# Recognition of a bacterial nucleoside triphosphate pyrophosphatase by a nanobody

The target, a bacterial nucleoside triphosphate pyrophosphatase: MARMTAQRRRIVLASASPARLGLLRQAGLAPEVIVSGVDEDALSAPTPTELALVLAEAKATTVAALPEAAGALVIGCDSVLELDGEALGKPVDDEEATFRWKSMRGRAGVLRTGHCLIDTTTGRRASGTASTTVRFGSPSDAEIAAYVASGEPLHVAGAFTLDGRSGPFVDSIEGDHSNVIGLSLPLLRRLLAEHGIAITDLWV

The starting nanobody, numbered sequentially rather than by an antibody scheme: QVQLQESGGGLVQPGGSLRLSCAASGSTSGIYAMGWYRQPPGKQREWVATIFGPKHIVYADSVKGRFAISRDNAKNTVYLQMNDLKPEDTAVYYCNARRGGLESWGQGTQVTVSS

Predicted starting complex, target first:
């Protein structure tokens, strides 16, 4: 009952990802979405982990500078799949998605997700990355073709998602499952704590 | 390690202009963002502007339209062109660089806007 009467901070998700929005809602948060418009192809970094961080910081910083984000906690996120040291984002078309699945099957990659939390009231920011190892199964060529035909892989980093149609094609993960879906809820809790905010105070 | 050296500060009248420079040296490969912060007298340091990569730029609302950040990647140098300066822009201006998830800071350069 006390949480129903407490003043709750506004949360802004600087991401167009439906998976991230859903994840935050399922965790009891009520984020508003403001898409950053950051040109991701214009940014680079020497490692996949740093690339995910750079993109998360750019998205959060861009949205936090908008008048619409005044008084809000702004969350920027970006995920890349690291396979053989390379950063793999969303595939550009069905042909790339197919090529990637034929390359990924039977192997392991690391999902790197950058996080940046900016409190626009204080100007404080905290950033971090979460990493989860993903061990892919060995779907047949026909199974890959059917998955690509669904259109799902074009909308997710690394051409897969744990909570969708490619779930059967993931044999195991090591680490944080929310990170594979879209963002790390445990890392978000730690970043909020760096701002002096308990995530439970944000529950709706 | 990244070392940052600011220059170009000074005394200017209201409405005037200054251009700050910040040269990065040392382990400069992998710097993905450079920017400017400032600390007004008696206040906390505040963010001014950041450039991510070669051309993604974000400004604090208080300086939009008056300040312009740019970067010369060949020289590992970031610039802050400050136009239409106001007394409230008086501060020590600090250069910042981000590499490998770590921040580096310059020693600062004083900008004083006074009639």
């Amino acid at each position: 009952m006390a949480r129903m009467t407490a003043q709750r901070r506004r949360i802004v998700l600087a991401s167009a990802s439906p998976a991230r929005l859903g994840l935050l809602r399922q965790a009891g948060l009520a984020p508003e979405v403001i898409v950053s418009g950051v040109d991701e192809d214009a940014l680079s970094a020497p490692t996949p982990t740093e690339l995910a961080l750079v993109l998360a910081e750019a998205k959060a910083t861009t949205v936090a500078a908008l008048p619409e984000a005044a008084g809000a906690l702004v969350i920027g996120c970006d995920s890349v799949l690291e396979l053989d040291g390379e950063a793999l984002g969303k595939p550009v078309d069905d042909e790339e998605a197919t090529f990637r699945w034929k390359s990924m099957r039977g192997r392991a990659g690391v999902l790197r997700t950058g996080h940046c939390l900016i409190d626009t009231t204080t100007g404080r920011r905290a950033s971090g990355t979460a990493s989860t190892t993903v061990r892919f199964g060995s779907p047949s060529d026909a199974e890959i073709a059917a998955y690509v035909a669904s259109g799902e892989p074009l909308h997710v980093a690394g051409a897969f998602t744990l909570d969708g149609r490619s779930g059967p094609f993931v044999d195991s993960i090591e680490g944080d499952h929310s990170n594979v879906i879209g963002l790390s809820l445990p890392l978000l809790r730690r970043l909020l704590a760096e701002h002096g905010i308990a995530i439970t105070d944000l529950w709706v | 390690q990244v070392q940052l050296q600011e220059s170009g500060g000074g005394l200017v009248q209201p409405g005037g202009s200054l251009r700050l420079s910040c040269a990065a040296s040392g382990s400069t490969s992998g710097i993905y963002a450079m920017g400017w912060y400032r600390q007004p007298p008696g206040k906390q340091r505040e963010w001014v502007a950041t450039i991510f990569g070669p051309k993604h730029i974000v400004y604090a609302d208080s300086v939009k339209g008056r300040f312009a950040i740019s970067r010369d990647n060949a020289k590992n140098t970031v610039y802050l062109q400050m136009n239409d300066l106001k007394p409230e822009d008086t501060a020590v201006y600090y250069c910042n660089a981000r590499r490998g998830g770590l921040e580096s800071w310059g020693q600062g350069t004083q900008v004083t806007v006074s009639s």

All structures and effects on binding described here are computed, not measured.

## E103D

The mutation E103D, in the nanobody's CDR3, is computed to be strongly favorable. The original glutamate has no lasting contact with the target, whereas the aspartate forms a salt bridge with R125 on a target strand. Both side chains are negatively charged, so the gain probably comes from geometry: shorter by one methylene and less flexible, aspartate seems to hold its carboxylate where the arginine can meet it. This variant becomes the running best, and D103 is carried forward.

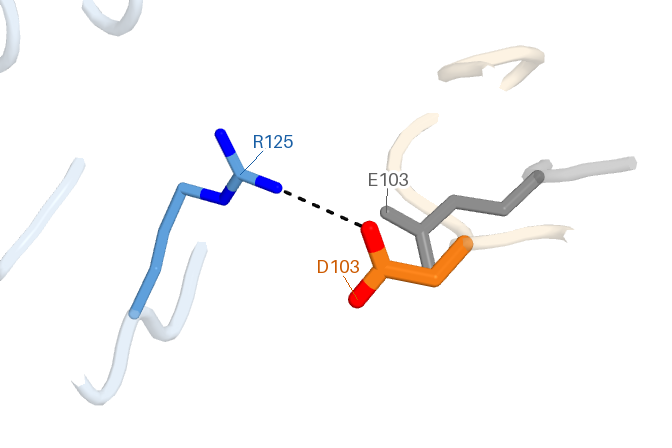
E103D, with the old side chain in gray, the new one in orange and target R125 in blue. Here and below, any dashes link polar atoms that lie close in one sampled model; the text counts only contacts that most of the models share.

## V58E

In CDR2, V58E is expected to hurt binding severely. The valine rests against T61 and T62 on a target helix, and with glutamate in its place no reliable binding pose emerges. A plausible cause is the cost of stripping water from a carboxylate beside threonines that cannot balance its charge.

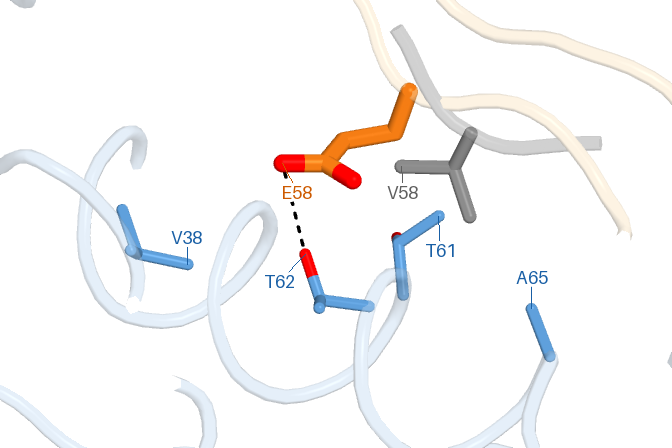
V58E with target residues V38, T61, T62 and A65.

## R98W

The predicted effect of R98W, in CDR3, is strongly negative. In the running best, R98 forms a salt bridge with target E57 and lies against target R125, despite their like charges. Tryptophan touches both residues and removes that repulsion, but it gives up the salt bridge. The ion pair appears to be worth more than the packing an indole ring can supply.

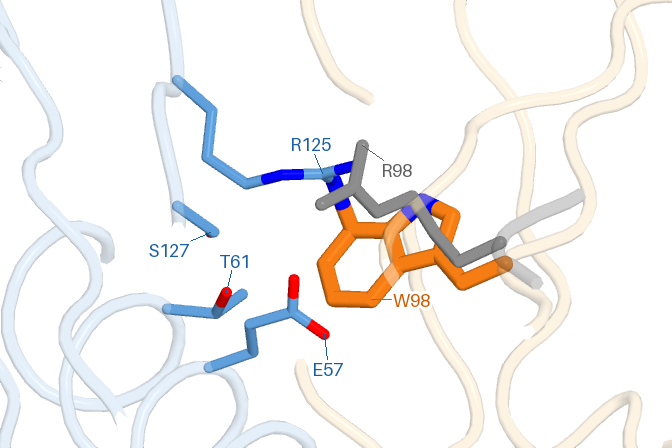
R98W beside target E57, T61, R125 and S127.

## R98Y

R98Y, a smaller aromatic at the same position, is predicted to destabilize the complex greatly. Tyrosine can donate a hydrogen bond but has no positive charge to offer target E57. The variant cannot be placed on the target with confidence, so the missing charge is a likely explanation only.

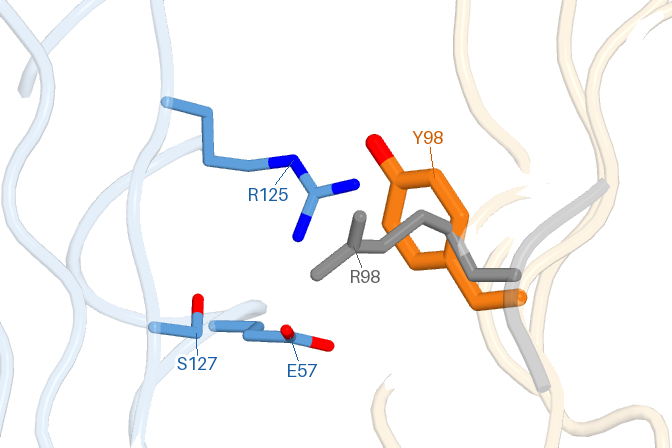
R98Y with target E57, R125 and S127.

## G101Y

Placing a ring in CDR3 through G101Y is computed to be highly unfavorable. The glycine only grazes target L53 and E57, while the tyrosine packs against target L53 and G128 and hydrogen-bonds to T129. These added contacts do not explain the loss. Glycine permits backbone shapes that are costly for other residues, and the loop may depend on one of them.

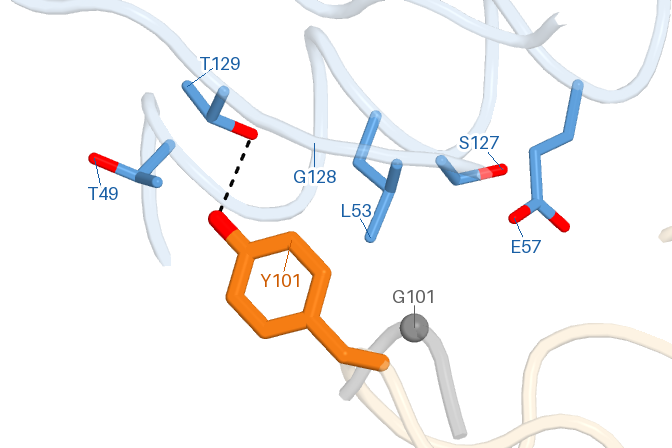
G101Y among target residues T49, L53, E57, S127, G128 and T129.

## F52R

For the CDR2 mutation F52R, the predicted effect is negative and large. The phenylalanine lies across E57, A58 and T61 of the target helix. Arginine might seem a natural partner for E57, yet the variant has no dependable pose. This stretch of helix probably serves as a packing surface, better covered by a flat nonpolar ring than by a flexible charged chain.

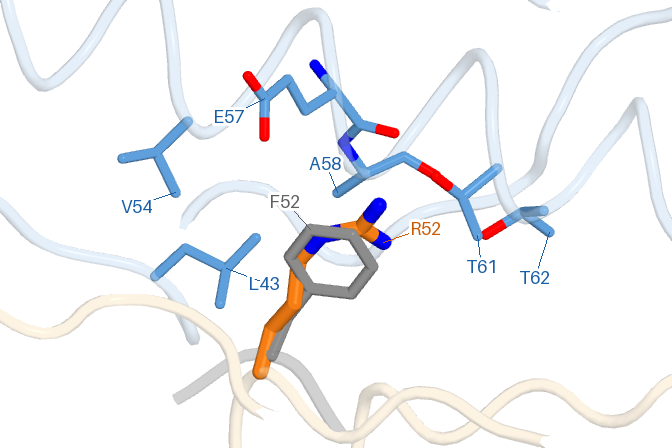
F52R, laid onto the earlier design's pose, with target L43, V54, E57, A58, T61 and T62.

## G100R

G100R, in CDR3, is computed to be about neutral. The glycine makes only glancing contact with target L53, and the arginine reaches target E50 to form a salt bridge. The new attraction may be offset by the cost of desolvating and ordering a long side chain. The mutation is not carried forward.

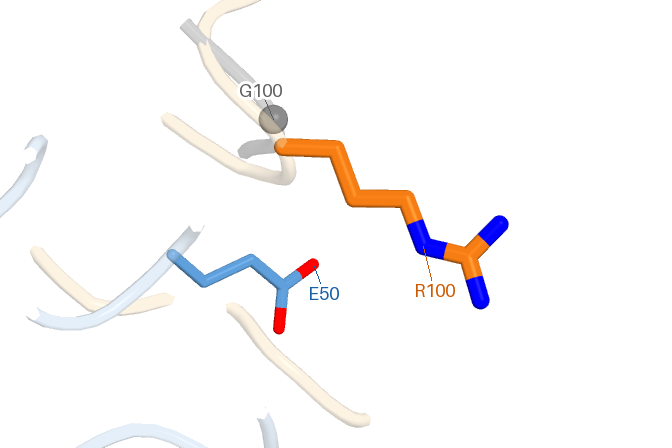
G100R and target E50.

## F52H

Exchanging one ring for another in CDR2, F52H is expected to hurt considerably. The phenylalanine's packing on target E57, A58 and T61 gives way to an uncertain binding mode. Histidine is smaller and more polar, which suggests that aromatic character alone is not enough here.

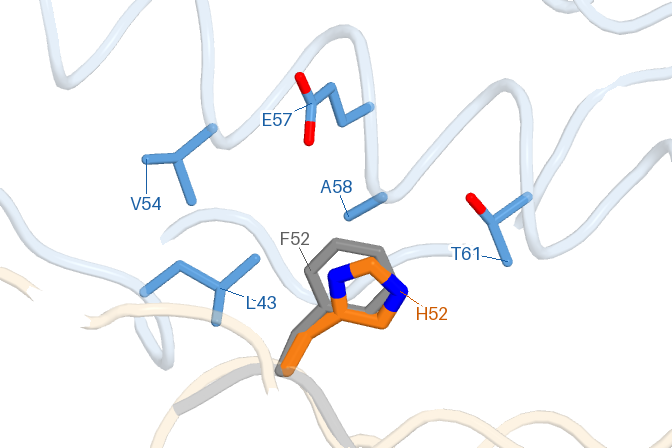
F52H, superimposed on the earlier design's pose, with target L43, V54, E57, A58 and T61.

## R98K

R98K keeps the positive charge in CDR3 and is predicted to destabilize the complex sharply. Lysine could in principle pair with target E57, but the modelled complex is too uncertain to show whether it does. Charge is evidently only part of the requirement. Arginine's flat guanidinium group may be what allows it to engage E57 while also lying against target R125.

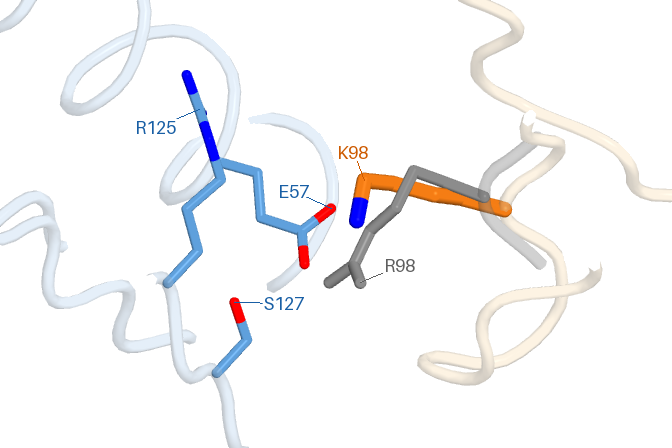
R98K near target E57, R125 and S127.

## R98S

Shortening the same side chain with R98S has a strongly negative predicted effect. Serine loses the salt bridge to target E57 and scarcely reaches target R125. With aromatic, cationic and small polar replacements all faring poorly, the position seems to need arginine's combination of reach, shape and charge.

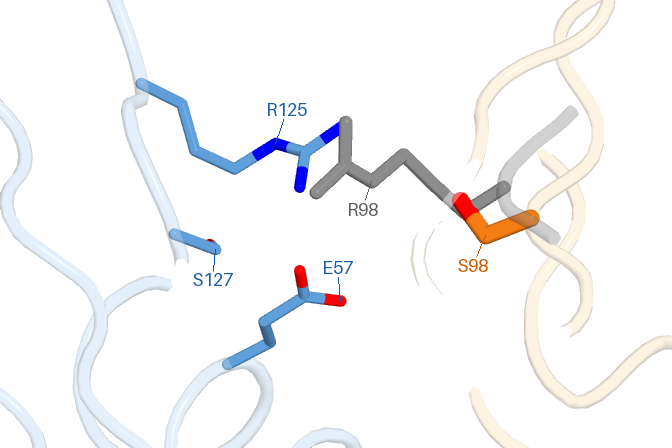
R98S shown with target E57, R125 and S127.

## F52L

The aliphatic substitution F52L, in CDR2, is computed to be very unfavorable. No well-defined pose replaces the one in which phenylalanine covers target E57, A58 and T61. Leucine is hydrophobic but lacks a broad, flat face. Taken with the arginine and histidine variants, this points to a need for both a ring and a nonpolar surface.

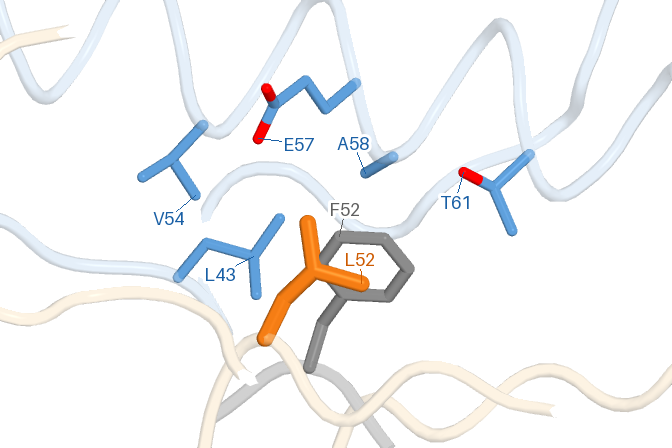
F52L with target L43, V54, E57, A58 and T61.

## V58F

V58F enlarges a hydrophobic side chain in CDR2 and is expected to hurt a great deal. Valine fits against target T61 and T62, whereas the phenylalanine variant yields no trustworthy arrangement of the two proteins. The ring may simply be too large for the space against the helix.

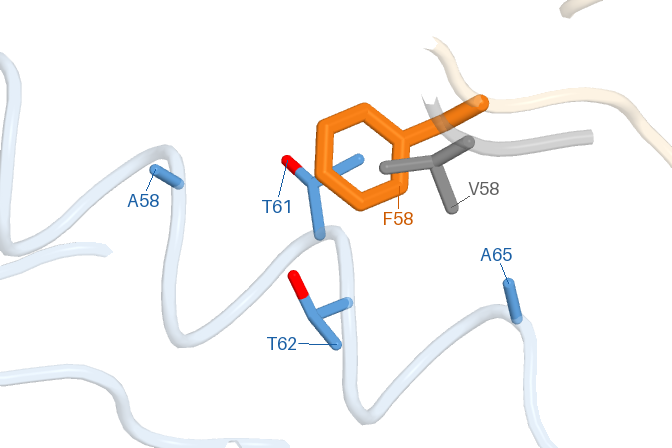
V58F alongside target A58, T61, T62 and A65.

## H56F

H56F, also in CDR2, is predicted to stabilize the complex. The histidine touches target V38 and hydrogen-bonds to target T62. Phenylalanine gives up that bond, keeps the contact with V38 and adds packing against target L43 and A58. These loop and helix residues form a nonpolar patch, and covering it apparently outweighs the lost polar interaction. The running best is now E103D/H56F.

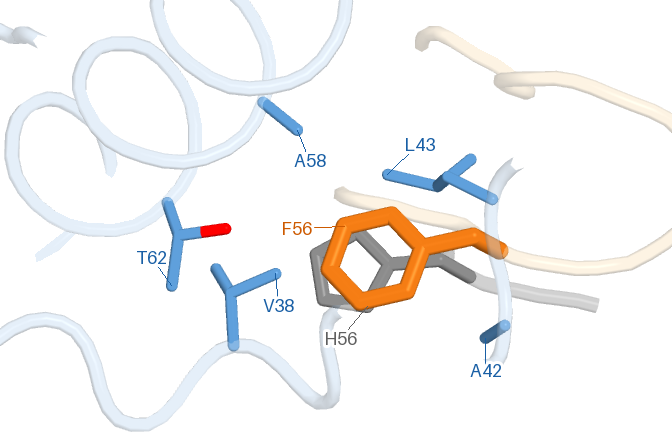
H56F among target V38, A42, L43, A58 and T62.

## V58L

On this background, the CDR2 mutation V58L is computed to be strongly unfavorable. Leucine retains the valine's contact with target T61 but loses T62. Its neighbors on the nanobody also change partners: F52 trades target T61 for L43, and F56 trades target A58 for A42. One extra carbon thus seems enough to shift how CDR2 sits on the helix. Glutamate and phenylalanine are also longer than valine, so a tight limit on size would fit all three results.

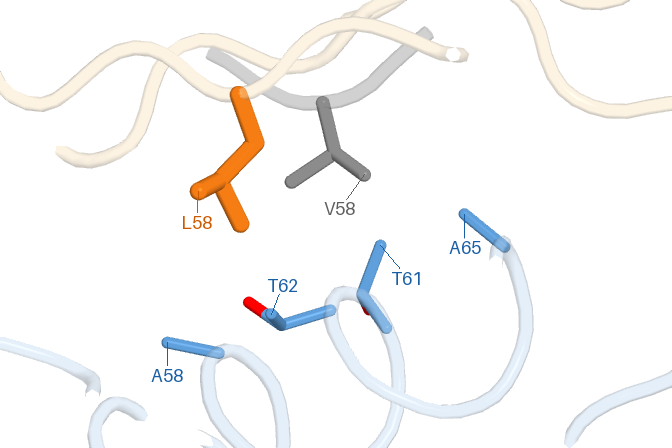
V58L with target A58, T61, T62 and A65.

## G100T

The predicted effect of G100T, in CDR3, is negative. Like glycine, threonine merely brushes target L53. Elsewhere, hydrogen bonds are lost between nanobody Y37 and target R125, and between nanobody R98 and target S127. Since arginine is tolerated at position 100, the trouble may be threonine's branching close to the backbone, which could alter the loop's shape.

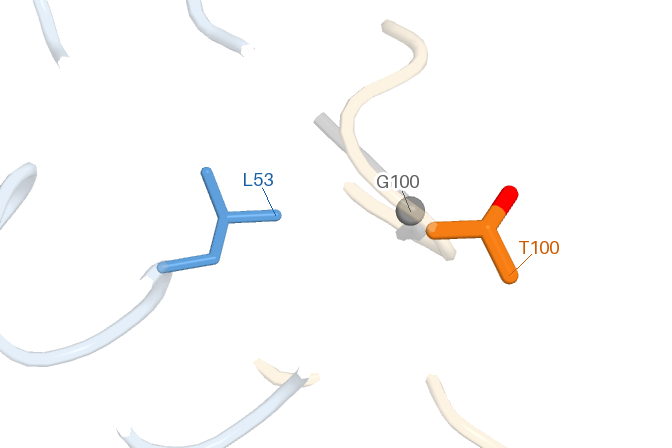
G100T and target L53.

## Y32W

In CDR1, Y32W is predicted to destabilize the complex markedly. The tyrosine of the running best packs against target L53, V54 and E57 and hydrogen-bonds to E57. Tryptophan keeps a hydrogen bond to E57 and the contacts with L53 and V54, but its remaining packing moves from E57 to E50. The hydrogen bonds from nanobody Y37 to target R125 and from nanobody R98 to target S127 disappear. The larger ring may find room only by nudging the nanobody away from the target strand.

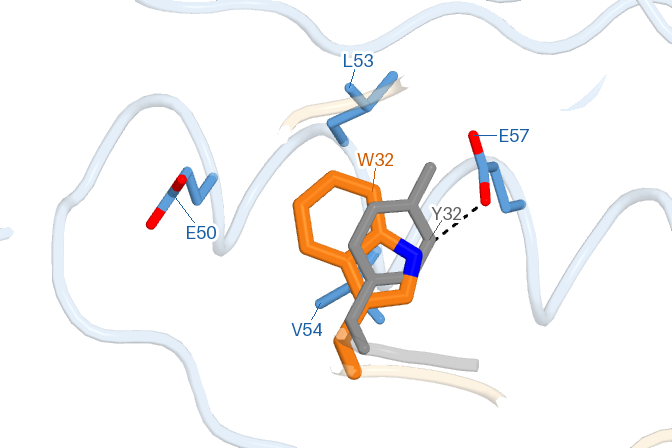
Y32W beside target E50, L53, V54 and E57.

## G101N

G101N adds a small polar side chain to CDR3 and is expected to hurt badly. The glycine of the running best lightly touches target L53, E57 and S127, and asparagine makes similarly faint contact with target L53, S127, G128 and T129. Nanobody Y37 and R98 again lose their hydrogen bonds to target R125 and S127. Together with G101Y, this suggests that the loop needs glycine's small size or backbone freedom at this point.

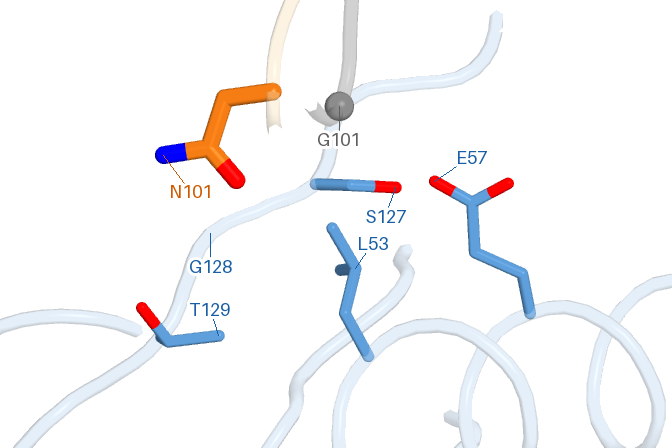
G101N with target L53, E57, S127, G128 and T129.

## E103D/H56F and what the target favors

The best design overall is E103D/H56F, whose predicted effect relative to the starting nanobody is strongly positive.

Its sequence: QVQLQESGGGLVQPGGSLRLSCAASGSTSGIYAMGWYRQPPGKQREWVATIFGPKFIVYADSVKGRFAISRDNAKNTVYLQMNDLKPEDTAVYYCNARRGGLDSWGQGTQVTVSS

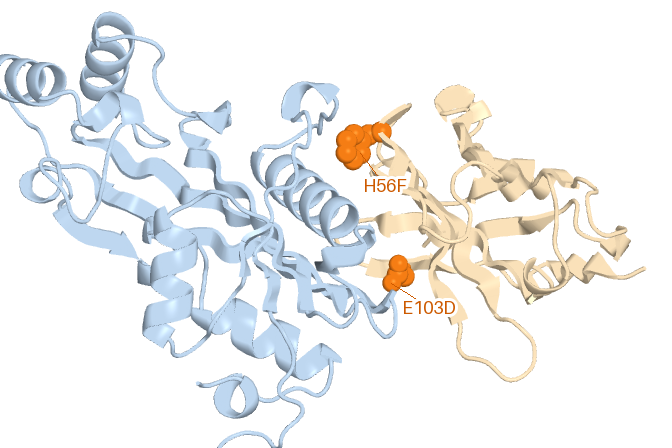
The whole final complex, with the target in pale blue, the nanobody in pale orange and the side chains changed by E103D/H56F as orange spheres.

The confidently modelled interface spans a target helix, a neighboring nonpolar patch and a strand. Along the helix, the predictions favor closely fitted side chains on the nanobody: tyrosine at 32 against target L53, V54 and E57, phenylalanine at 52 over target E57, A58 and T61, and a compact valine at 58 against target T61 and T62. Framework W47 adds packing on target T61 and A65, although no variant tests it. For the patch formed by target V38, L43 and A58, a nonpolar ring at nanobody position 56 is preferred to histidine.

Toward the strand, the predictions favor precisely placed polar groups. Nanobody position 98 calls for arginine, which pairs with target E57 on the helix, lies against R125 and hydrogen-bonds to S127. Position 103 calls for the short acid aspartate to pair with target R125, which also hydrogen-bonds to the untested framework residue Y37.

The predictions argue against replacing the nanobody's R98 or F52, enlarging Y32 or V58, or adding a side chain at G101. Position 100 accepts arginine without benefit and fares worse with threonine. Neither chemical similarity nor an added contact makes a mutation safe on this surface: the favored changes improve a local match while leaving the surrounding interactions in place.